Engineer: The target is the colicin D immunity protein domain-containing protein from bacteria.

Target sequence: MNLNEFKDCLAKIRENKENRAAQVQNFQNKIWNDEFDNMPENEKEILRTLAYDLDYYEPAQELRSEDPSYYGDERLVLEIEKVLSLL

Starting minibinder: SPEERRARIERQHALLLLRIRDFFRTLRKFFYDLLGPENAKAINKEISRMQEEAQAKADAEFEAALAQ

Modelled complex:
């Protein structure tokens, strides 16, 4: 995937509440499989950092109450917007 | 009641999926810290495959429990 395709993927996660957890995992899997096209290392590192941070995303509030390390939709959107501003 | 049984099965499934995610998150962090981000690339690909397999098994067990 090129940079624009990654940005589109993140924008869809931000805009579409349906199946967010599945979309987040799909984004992470592209990172874990090193699916970058013609990207500078600094942009790859920004996306990799986001992928590691997204391991803490859990949409279900009842599951978050058992482990305060996890975060929900509000922080997810903020983290995505921060990354999109850096790219 | 059938409704209470379904709710219990759904809760157990959600908790299992969370434990799977927590385990593989910890494993990714472990190898990131041990090897650094560049050298962790190959192991993260394998960790991703293993996590998908574990989640697929958890989903299959969930469907089987609902069918009983």
């Amino acid at each position: 995937m090129n940079l624009n395709e990654f940005k589109d993927c993140l924008a869809k996660i931000r805009e579409n509440k349906e199946n967010r957890a599945a979309q987040v995992q799909n984004f992470q899997n592209k990172i874990w499989n090193d699916e970058f096209d013609n990207m500078p290392e600094n942009e790859k590192e920004i996306l990799r950092t986001l992928a590691y941070d997204l391991d803490y995303y859990e949409p279900a509030q009842e599951l978050r109450s058992e482990d305060p390390s996890y975060y929900g939709d509000e922080r997810l959107v903020l983290e995505i917007e921060k990354v999109l501003s850096l790219l | 009641s059938p409704e209470e049984r379904r709710a219990r099965i759904e809760r157990q499934h959600a908790l299992l999926l969370l434990r799977i995610r927590d385990f593989f998150r910890t494993l990714r962090k472990f190898f990131y810290d041990l090897l650094g981000p560049e050298n962790a690339k190959a192991i993260n690909k394998e960790i991703s495959r293993m996590q998908e397999e574990a989640q697929a098994k958890a989903d299959a067990e969930f469907e089987a429990a609902l069918a009983q």

Analyst: Every structure and outcome here is computed, and none has been confirmed by experiment.

Engineer: For the first trial, would ordering N44M give me a better binder than I have now?

Analyst: No, it is predicted to be worse. Binder Asn44, in helix 2, rests against target Trp32 and hydrogen-bonds to target Tyr52. Methionine touches Tyr52 but loses both that bond and the Trp32 contact, which suggests this spot suits a compact polar group.

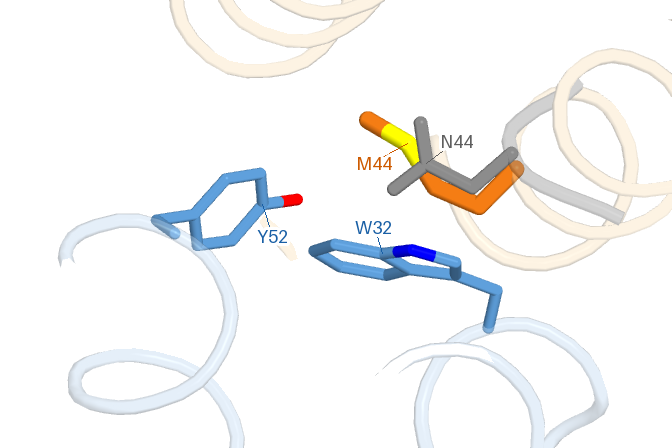
N44M beside target Trp32 and Tyr52, with the old side chain gray, the new one orange and target residues blue. In every panel, a dashed line is a polar contact in that particular model; the discussion ignores those that don't recur across predictions.

Engineer: With N44E instead, is binding tightened or loosened?

Analyst: Greatly loosened, by the look of the prediction, which no longer places the binder reliably. Glutamate is polar, but it is longer than asparagine and charged, and it may fit poorly between the target's two aromatic rings.

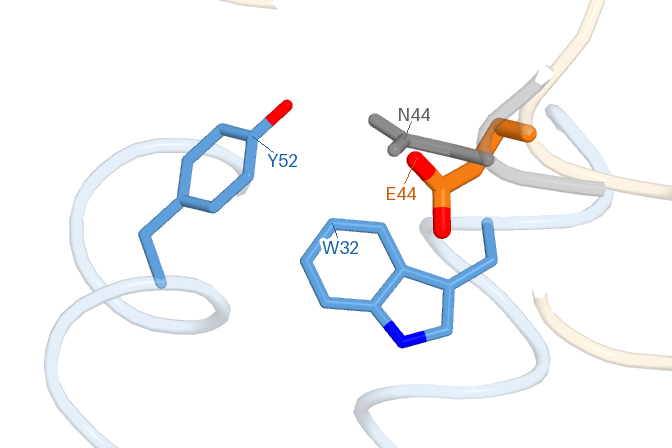
N44E with target Trp32 and Tyr52.

Engineer: Does L35F give the target a stronger partner than the best design so far?

Analyst: No, a weaker one is predicted. Neither leucine nor phenylalanine at this helix 1 position keeps a consistent hold on the target. Elsewhere, binder Arg21 gains a hydrogen bond to the backbone of target Tyr57, and binder Lys41 a salt bridge to target Asp34, so the contacts don't explain the decline.

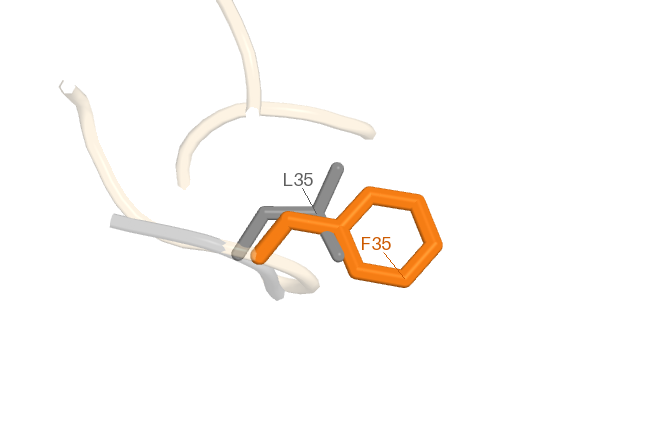
L35F, with no target residue near enough to draw.

Engineer: Sort D22Q into one of three bins: stronger binder, weaker binder, or no change.

Analyst: No change is expected. Binder Asp22, in helix 1, sits near the like charge of target Asp67. Glutamine removes that pairing and meets target Tyr70 with a hydrogen bond and close contact. That looks favorable, yet brings no clear gain, so Asp22 stays.

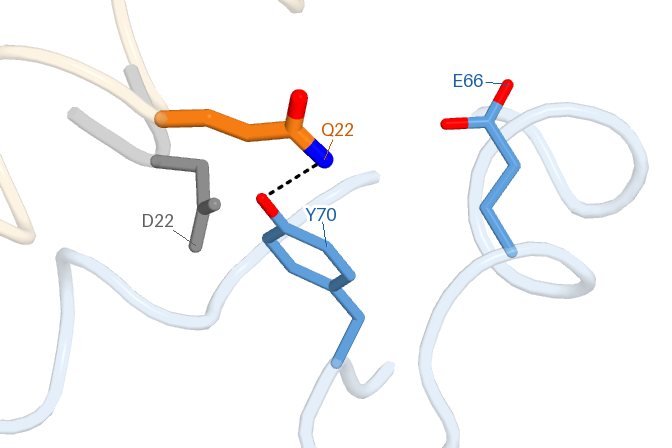
D22Q with target Glu66 and Tyr70.

Engineer: Does K45Q make this a weaker binder?

Analyst: Yes, weaker in the prediction. Binder Lys45, in helix 2, lies against target Asn33. Glutamine keeps that contact and adds a hydrogen bond to Asn33's backbone, while the extra binder Arg21 and Lys41 contacts seen with L35F reappear. These gains leave the result unexplained, though losing the positive charge may matter on this acidic target.

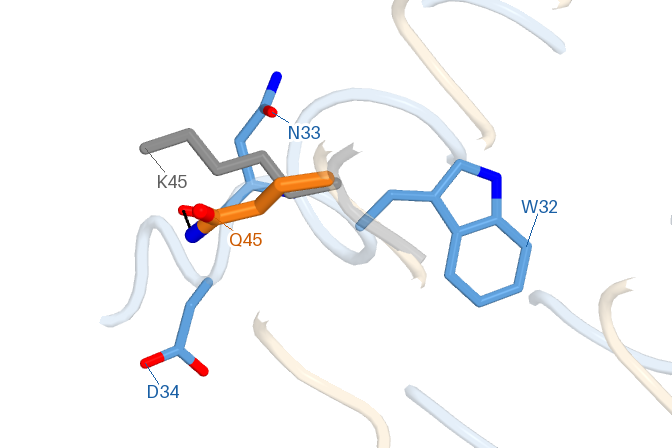
K45Q with target Trp32, Asn33 and Asp34.

Engineer: Would ordering K45E/E52S get me a better binder?

Analyst: No, a worse one is expected. The glutamate at binder position 45 still meets target Asn33, but with the charge reversed. Further along helix 2, binder Glu52 gives up its hydrogen bond to target Asn29, and the shorter serine only grazes target Gln25 and Asn29. Either mutation could be responsible.

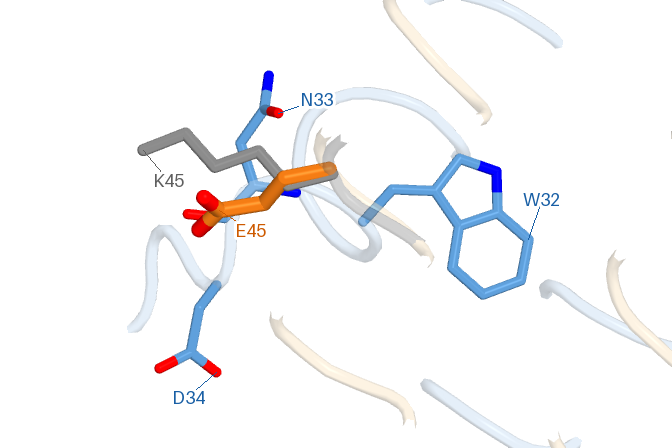
K45E with target Trp32, Asn33 and Asp34.

Engineer: Does R25Q/R28L tighten or loosen binding?

Analyst: It is predicted to loosen it greatly, leaving no trustworthy bound arrangement. Both arginines are in binder helix 1. Arg25 lies along target Asp55 and Tyr56, hydrogen-bonding to the latter, while Arg28 leans on target Trp32 and forms a salt bridge with Asp55. Arginine suits such a mix of aromatic and acidic neighbors, but this trial can't separate the two losses.

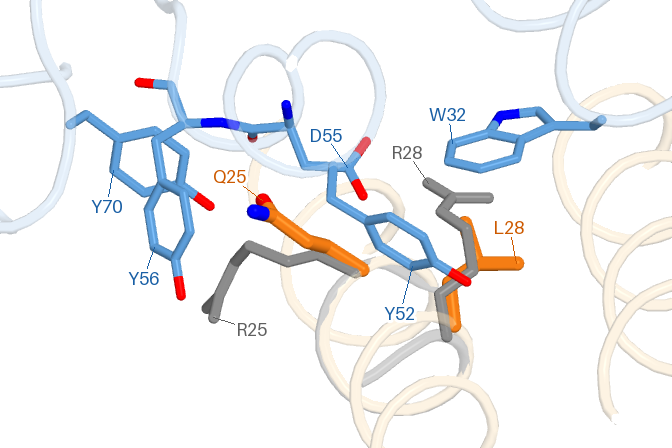
R25Q/R28L laid onto the earlier design's pose, with target Trp32, Tyr52, Asp55, Tyr56 and Tyr70.

Engineer: Does L15G give the target a stronger partner?

Analyst: No, a weaker one, as modelled. Binder Leu15, in helix 1, makes a hydrophobic contact with target Leu63. Glycine has no side chain to supply it and may also make the helix less stable.

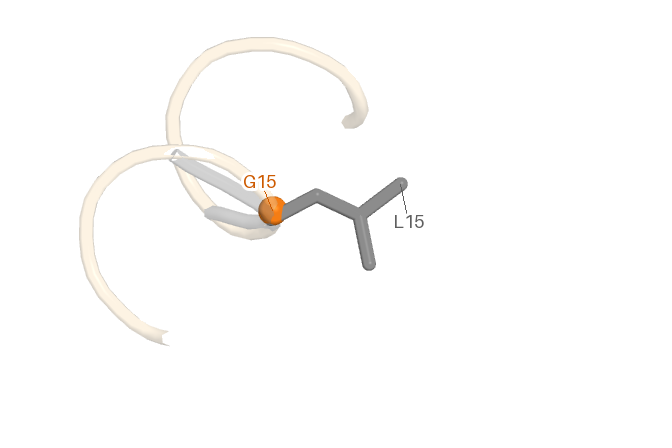
L15G, with the old binder laid onto the new pose and no target residue near enough to draw.

Engineer: Which bin does P37A/E52Q go in: stronger, weaker or no change?

Analyst: Stronger, by prediction, so both mutations enter the best design so far. Binder Pro37, early in helix 2, has no lasting target contact, and alanine just brushes target Glu45. Binder Gln52 rests against target Asn29, where glutamate made a hydrogen bond. Shedding a negative charge or freeing the backbone from proline might help, but neither mutation can take the credit alone.

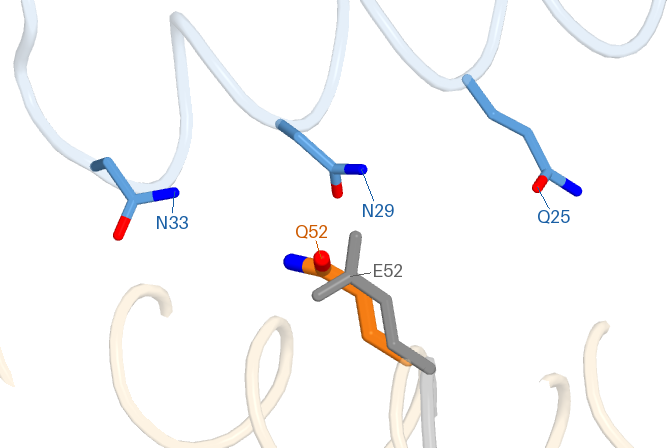
E52Q with target Gln25, Asn29 and Asn33.

Engineer: On that new design, does E38Y make for a weaker binder?

Analyst: Yes, far weaker in the prediction. Binder Glu38, in helix 2, sits close to the like charge of target Glu41. Tyrosine removes that pairing but hardly reaches target Glu41 and Arg48. Binder Leu15 also loses its distant contact with target Leu63, so the binder may have shifted.

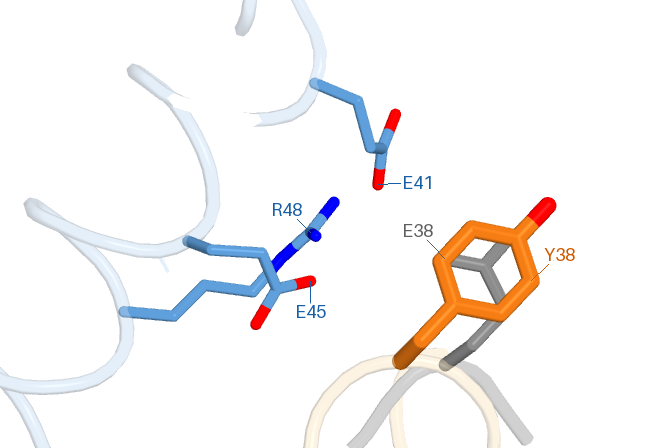
E38Y with target Glu41, Glu45 and Arg48.

Engineer: Would I get a better binder by ordering E38K/Q52S?

Analyst: No, it is predicted to be worse. Binder Lys38 could in principle pair with target Glu41, but it only skims that residue. Binder Ser52 keeps little of glutamine's contact with target Asn29. The two effects can't be separated, and reversing the charge produces no salt bridge.

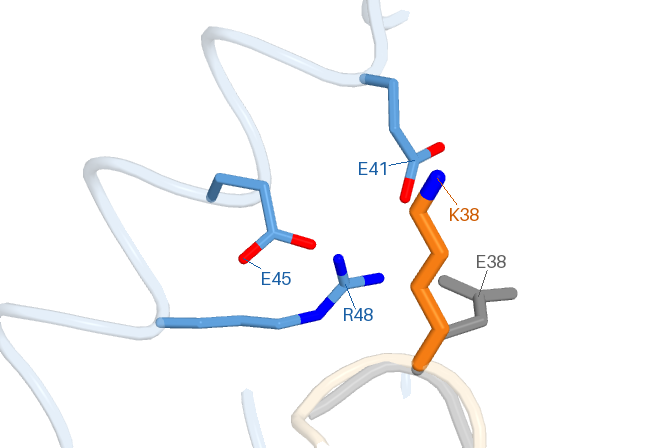
E38K with target Glu41, Glu45 and Arg48.

Engineer: With R28Y/Q55P, is binding tightened or loosened?

Analyst: Greatly loosened, as computed, with the binder's placement now uncertain. In the best design so far, binder Arg28 contacts target Trp32 and Tyr52 and pairs with target Asp55, a salt bridge tyrosine can't form. Binder Gln55 hydrogen-bonds to target Gln25, and proline would remove that bond and could bend helix 2. Either could do the damage.

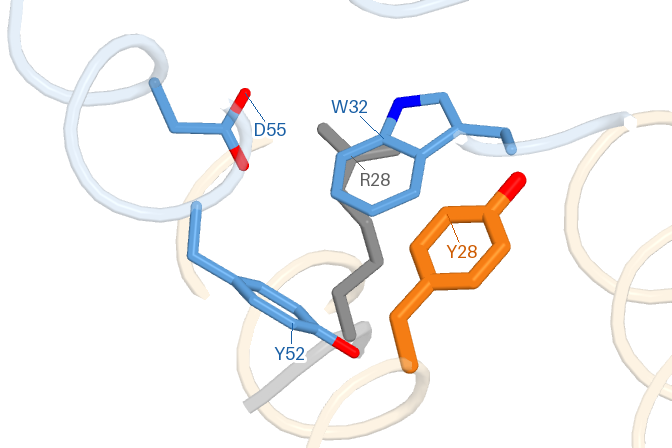
R28Y with target Trp32, Tyr52 and Asp55.

Engineer: Is K45V a stronger partner for the target than the best design so far?

Analyst: No, a weaker one is expected. Where binder Lys45 lies against target Asn33, the short, branched valine makes only glancing contact with target Trp32 and Asn33. Binder Arg25 also loses its hydrogen bond to target Tyr56. Both reach and charge may count here.

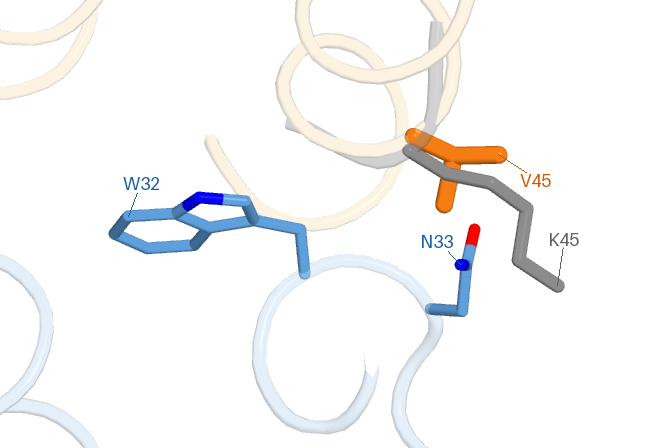
K45V with target Trp32 and Asn33.

Engineer: Sort K45Q again, this time on the design carrying P37A/E52Q: stronger, weaker or no change?

Analyst: Weaker, and the predicted drop is large. Glutamine touches target Asn33 just as lysine does, so the contacts don't account for it. Every replacement tried for binder Lys45 removes its positive charge, which makes that a plausible common cause.

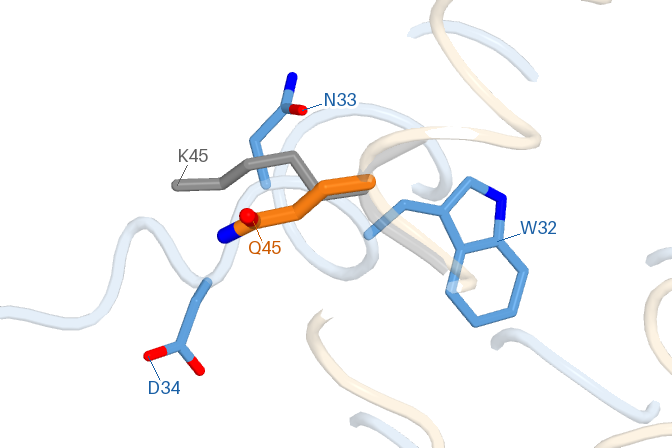
K45Q with target Trp32, Asn33 and Asp34.

Engineer: Does A40E weaken the binder?

Analyst: Not weaker, just about equivalent in the prediction. Binder Ala40, in helix 2, scarcely meets target Tyr52. Glutamate hydrogen-bonds to it but comes near the like charge of target Glu45. Among other shifts, binder Arg25 takes over the salt bridge to target Asp55 from binder Arg28, and replaces binder Asp22 in a hydrogen bond to target Tyr70. Gains and losses seem to cancel, and Ala40 stays.

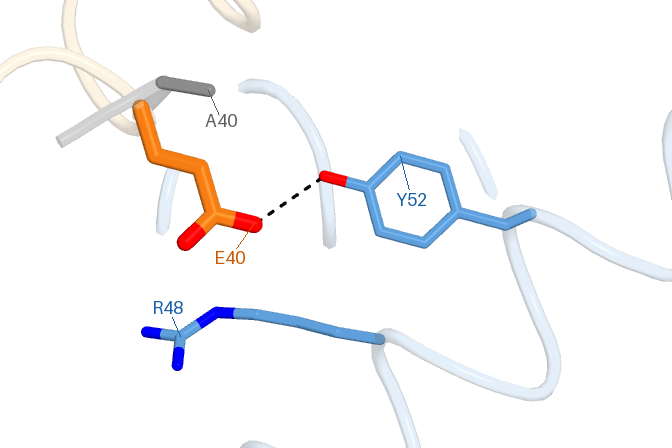
A40E with target Arg48 and Tyr52.

Engineer: Would ordering R28E improve on what I have?

Analyst: No, it is predicted to be far worse, and no convincing complex emerges. This trial changes binder Arg28 alone. Its salt bridge partner, target Asp55, would now face another acid, and glutamate offers less surface to target Trp32 and Tyr52. All three variants lacking this arginine lose a reliable pose, suggesting that it anchors the interface.

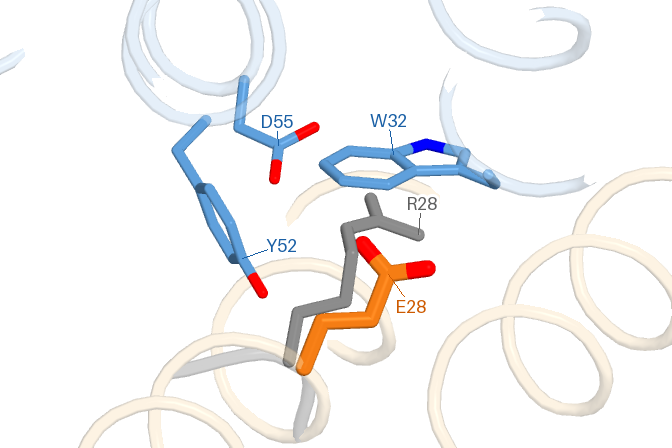
R28E laid onto the earlier design's pose, with target Trp32, Tyr52 and Asp55.

Engineer: Does K41Y tighten binding or loosen it?

Analyst: It tightens it, by the look of the prediction, and joins the best design so far. Binder Lys41, in helix 2, sits near the like charge of target Arg48. Tyrosine nestles against target Glu45, Arg48 and Tyr52 and hydrogen-bonds to Glu45. Binder Glu38 also no longer crowds target Glu41. The gain probably comes from trading repulsion for a broad ring with a polar tip.

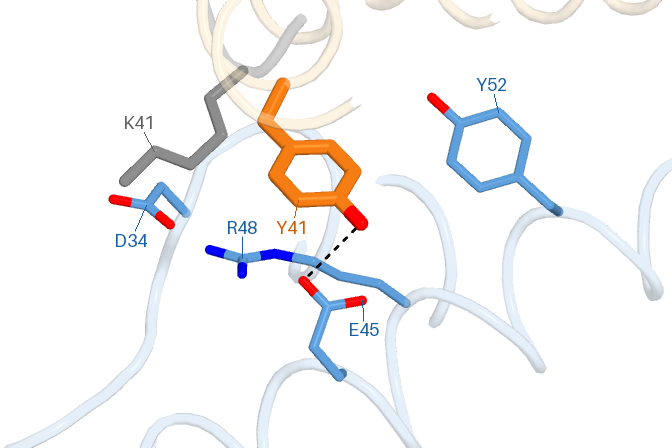
K41Y with target Asp34, Glu45, Arg48 and Tyr52.

Engineer: Does adding R21K give the target a stronger partner?

Analyst: Yes, a stronger one is predicted, and it is kept. Binder Arg21, in helix 1, forms a salt bridge with Glu58 in a target loop. Lysine preserves it, hydrogen-bonds to the backbone of target Tyr57 and settles against target Tyr70. Arginine makes that backbone bond in some weaker variants too, so the slimmer side chain's fit against Tyr70 may matter more.

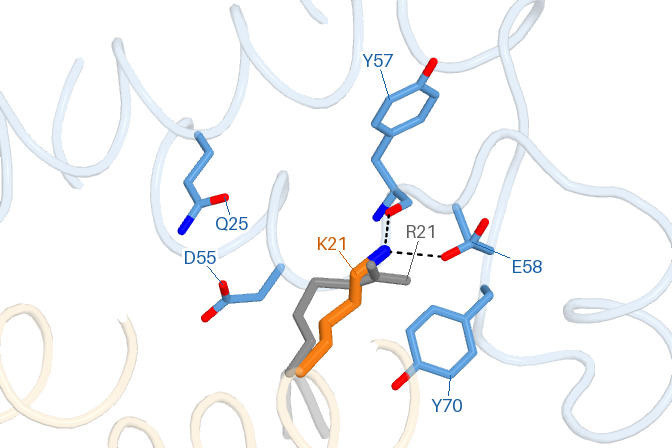
R21K with target Gln25, Asp55, Tyr57, Glu58 and Tyr70.

Engineer: Which design is best overall?

Analyst: The one carrying R21K/P37A/K41Y/E52Q, which has a confidently modelled interface and is predicted to bind far better than the start.

Final sequence: SPEERRARIERQHALLLLRIKDFFRTLRKFFYDLLGAENAYAINKEISRMQQEAQAKADAEFEAALAQ

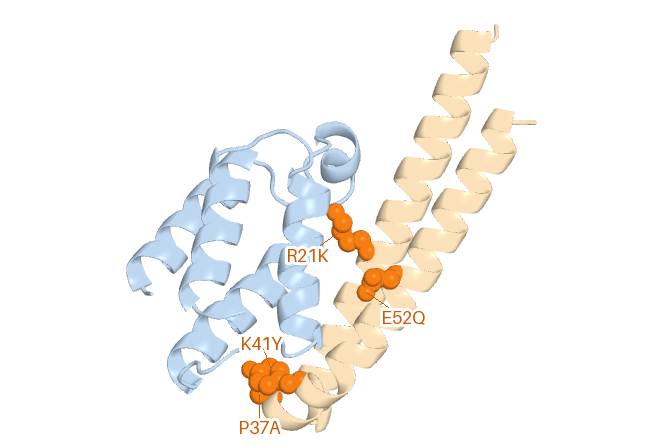
The final complex, with the target pale blue, the binder pale orange and side chains that differ from the start as orange spheres.

Engineer: What does this target want from a binder?

Analyst: Along binder helix 1, the predictions favor positive side chains facing the target's acids and aromatic rings: Arg28 at Asp55 and Trp32, Arg25 at Asp55 and Tyr56, and Lys21 at Glu58 and Tyr70. Binder Leu15 and Leu18 provide hydrophobic cover for target Leu63, and binder Tyr32 meets target Tyr52.

Along helix 2, they favor an aromatic Tyr41 against the target's Glu45, Arg48 and Tyr52, a compact polar Asn44 between its Trp32 and Tyr52, and a long, positive Lys45 beside its Asn33. Binder Ser48 and Gln55 hydrogen-bond to target Asn29 and Gln25, respectively, while binder Ala37 and Gln52 are supported only as a pair.

The predictions argue against replacing binder Arg28, Asn44 or Lys45, stripping the side chain from Leu15, or putting bulky rings at binder positions 35 and 38. Removing a like-charge pairing or adding a hydrogen bond is not enough by itself. The favored single mutations combine a polar interaction with a close fit against the target's tyrosines.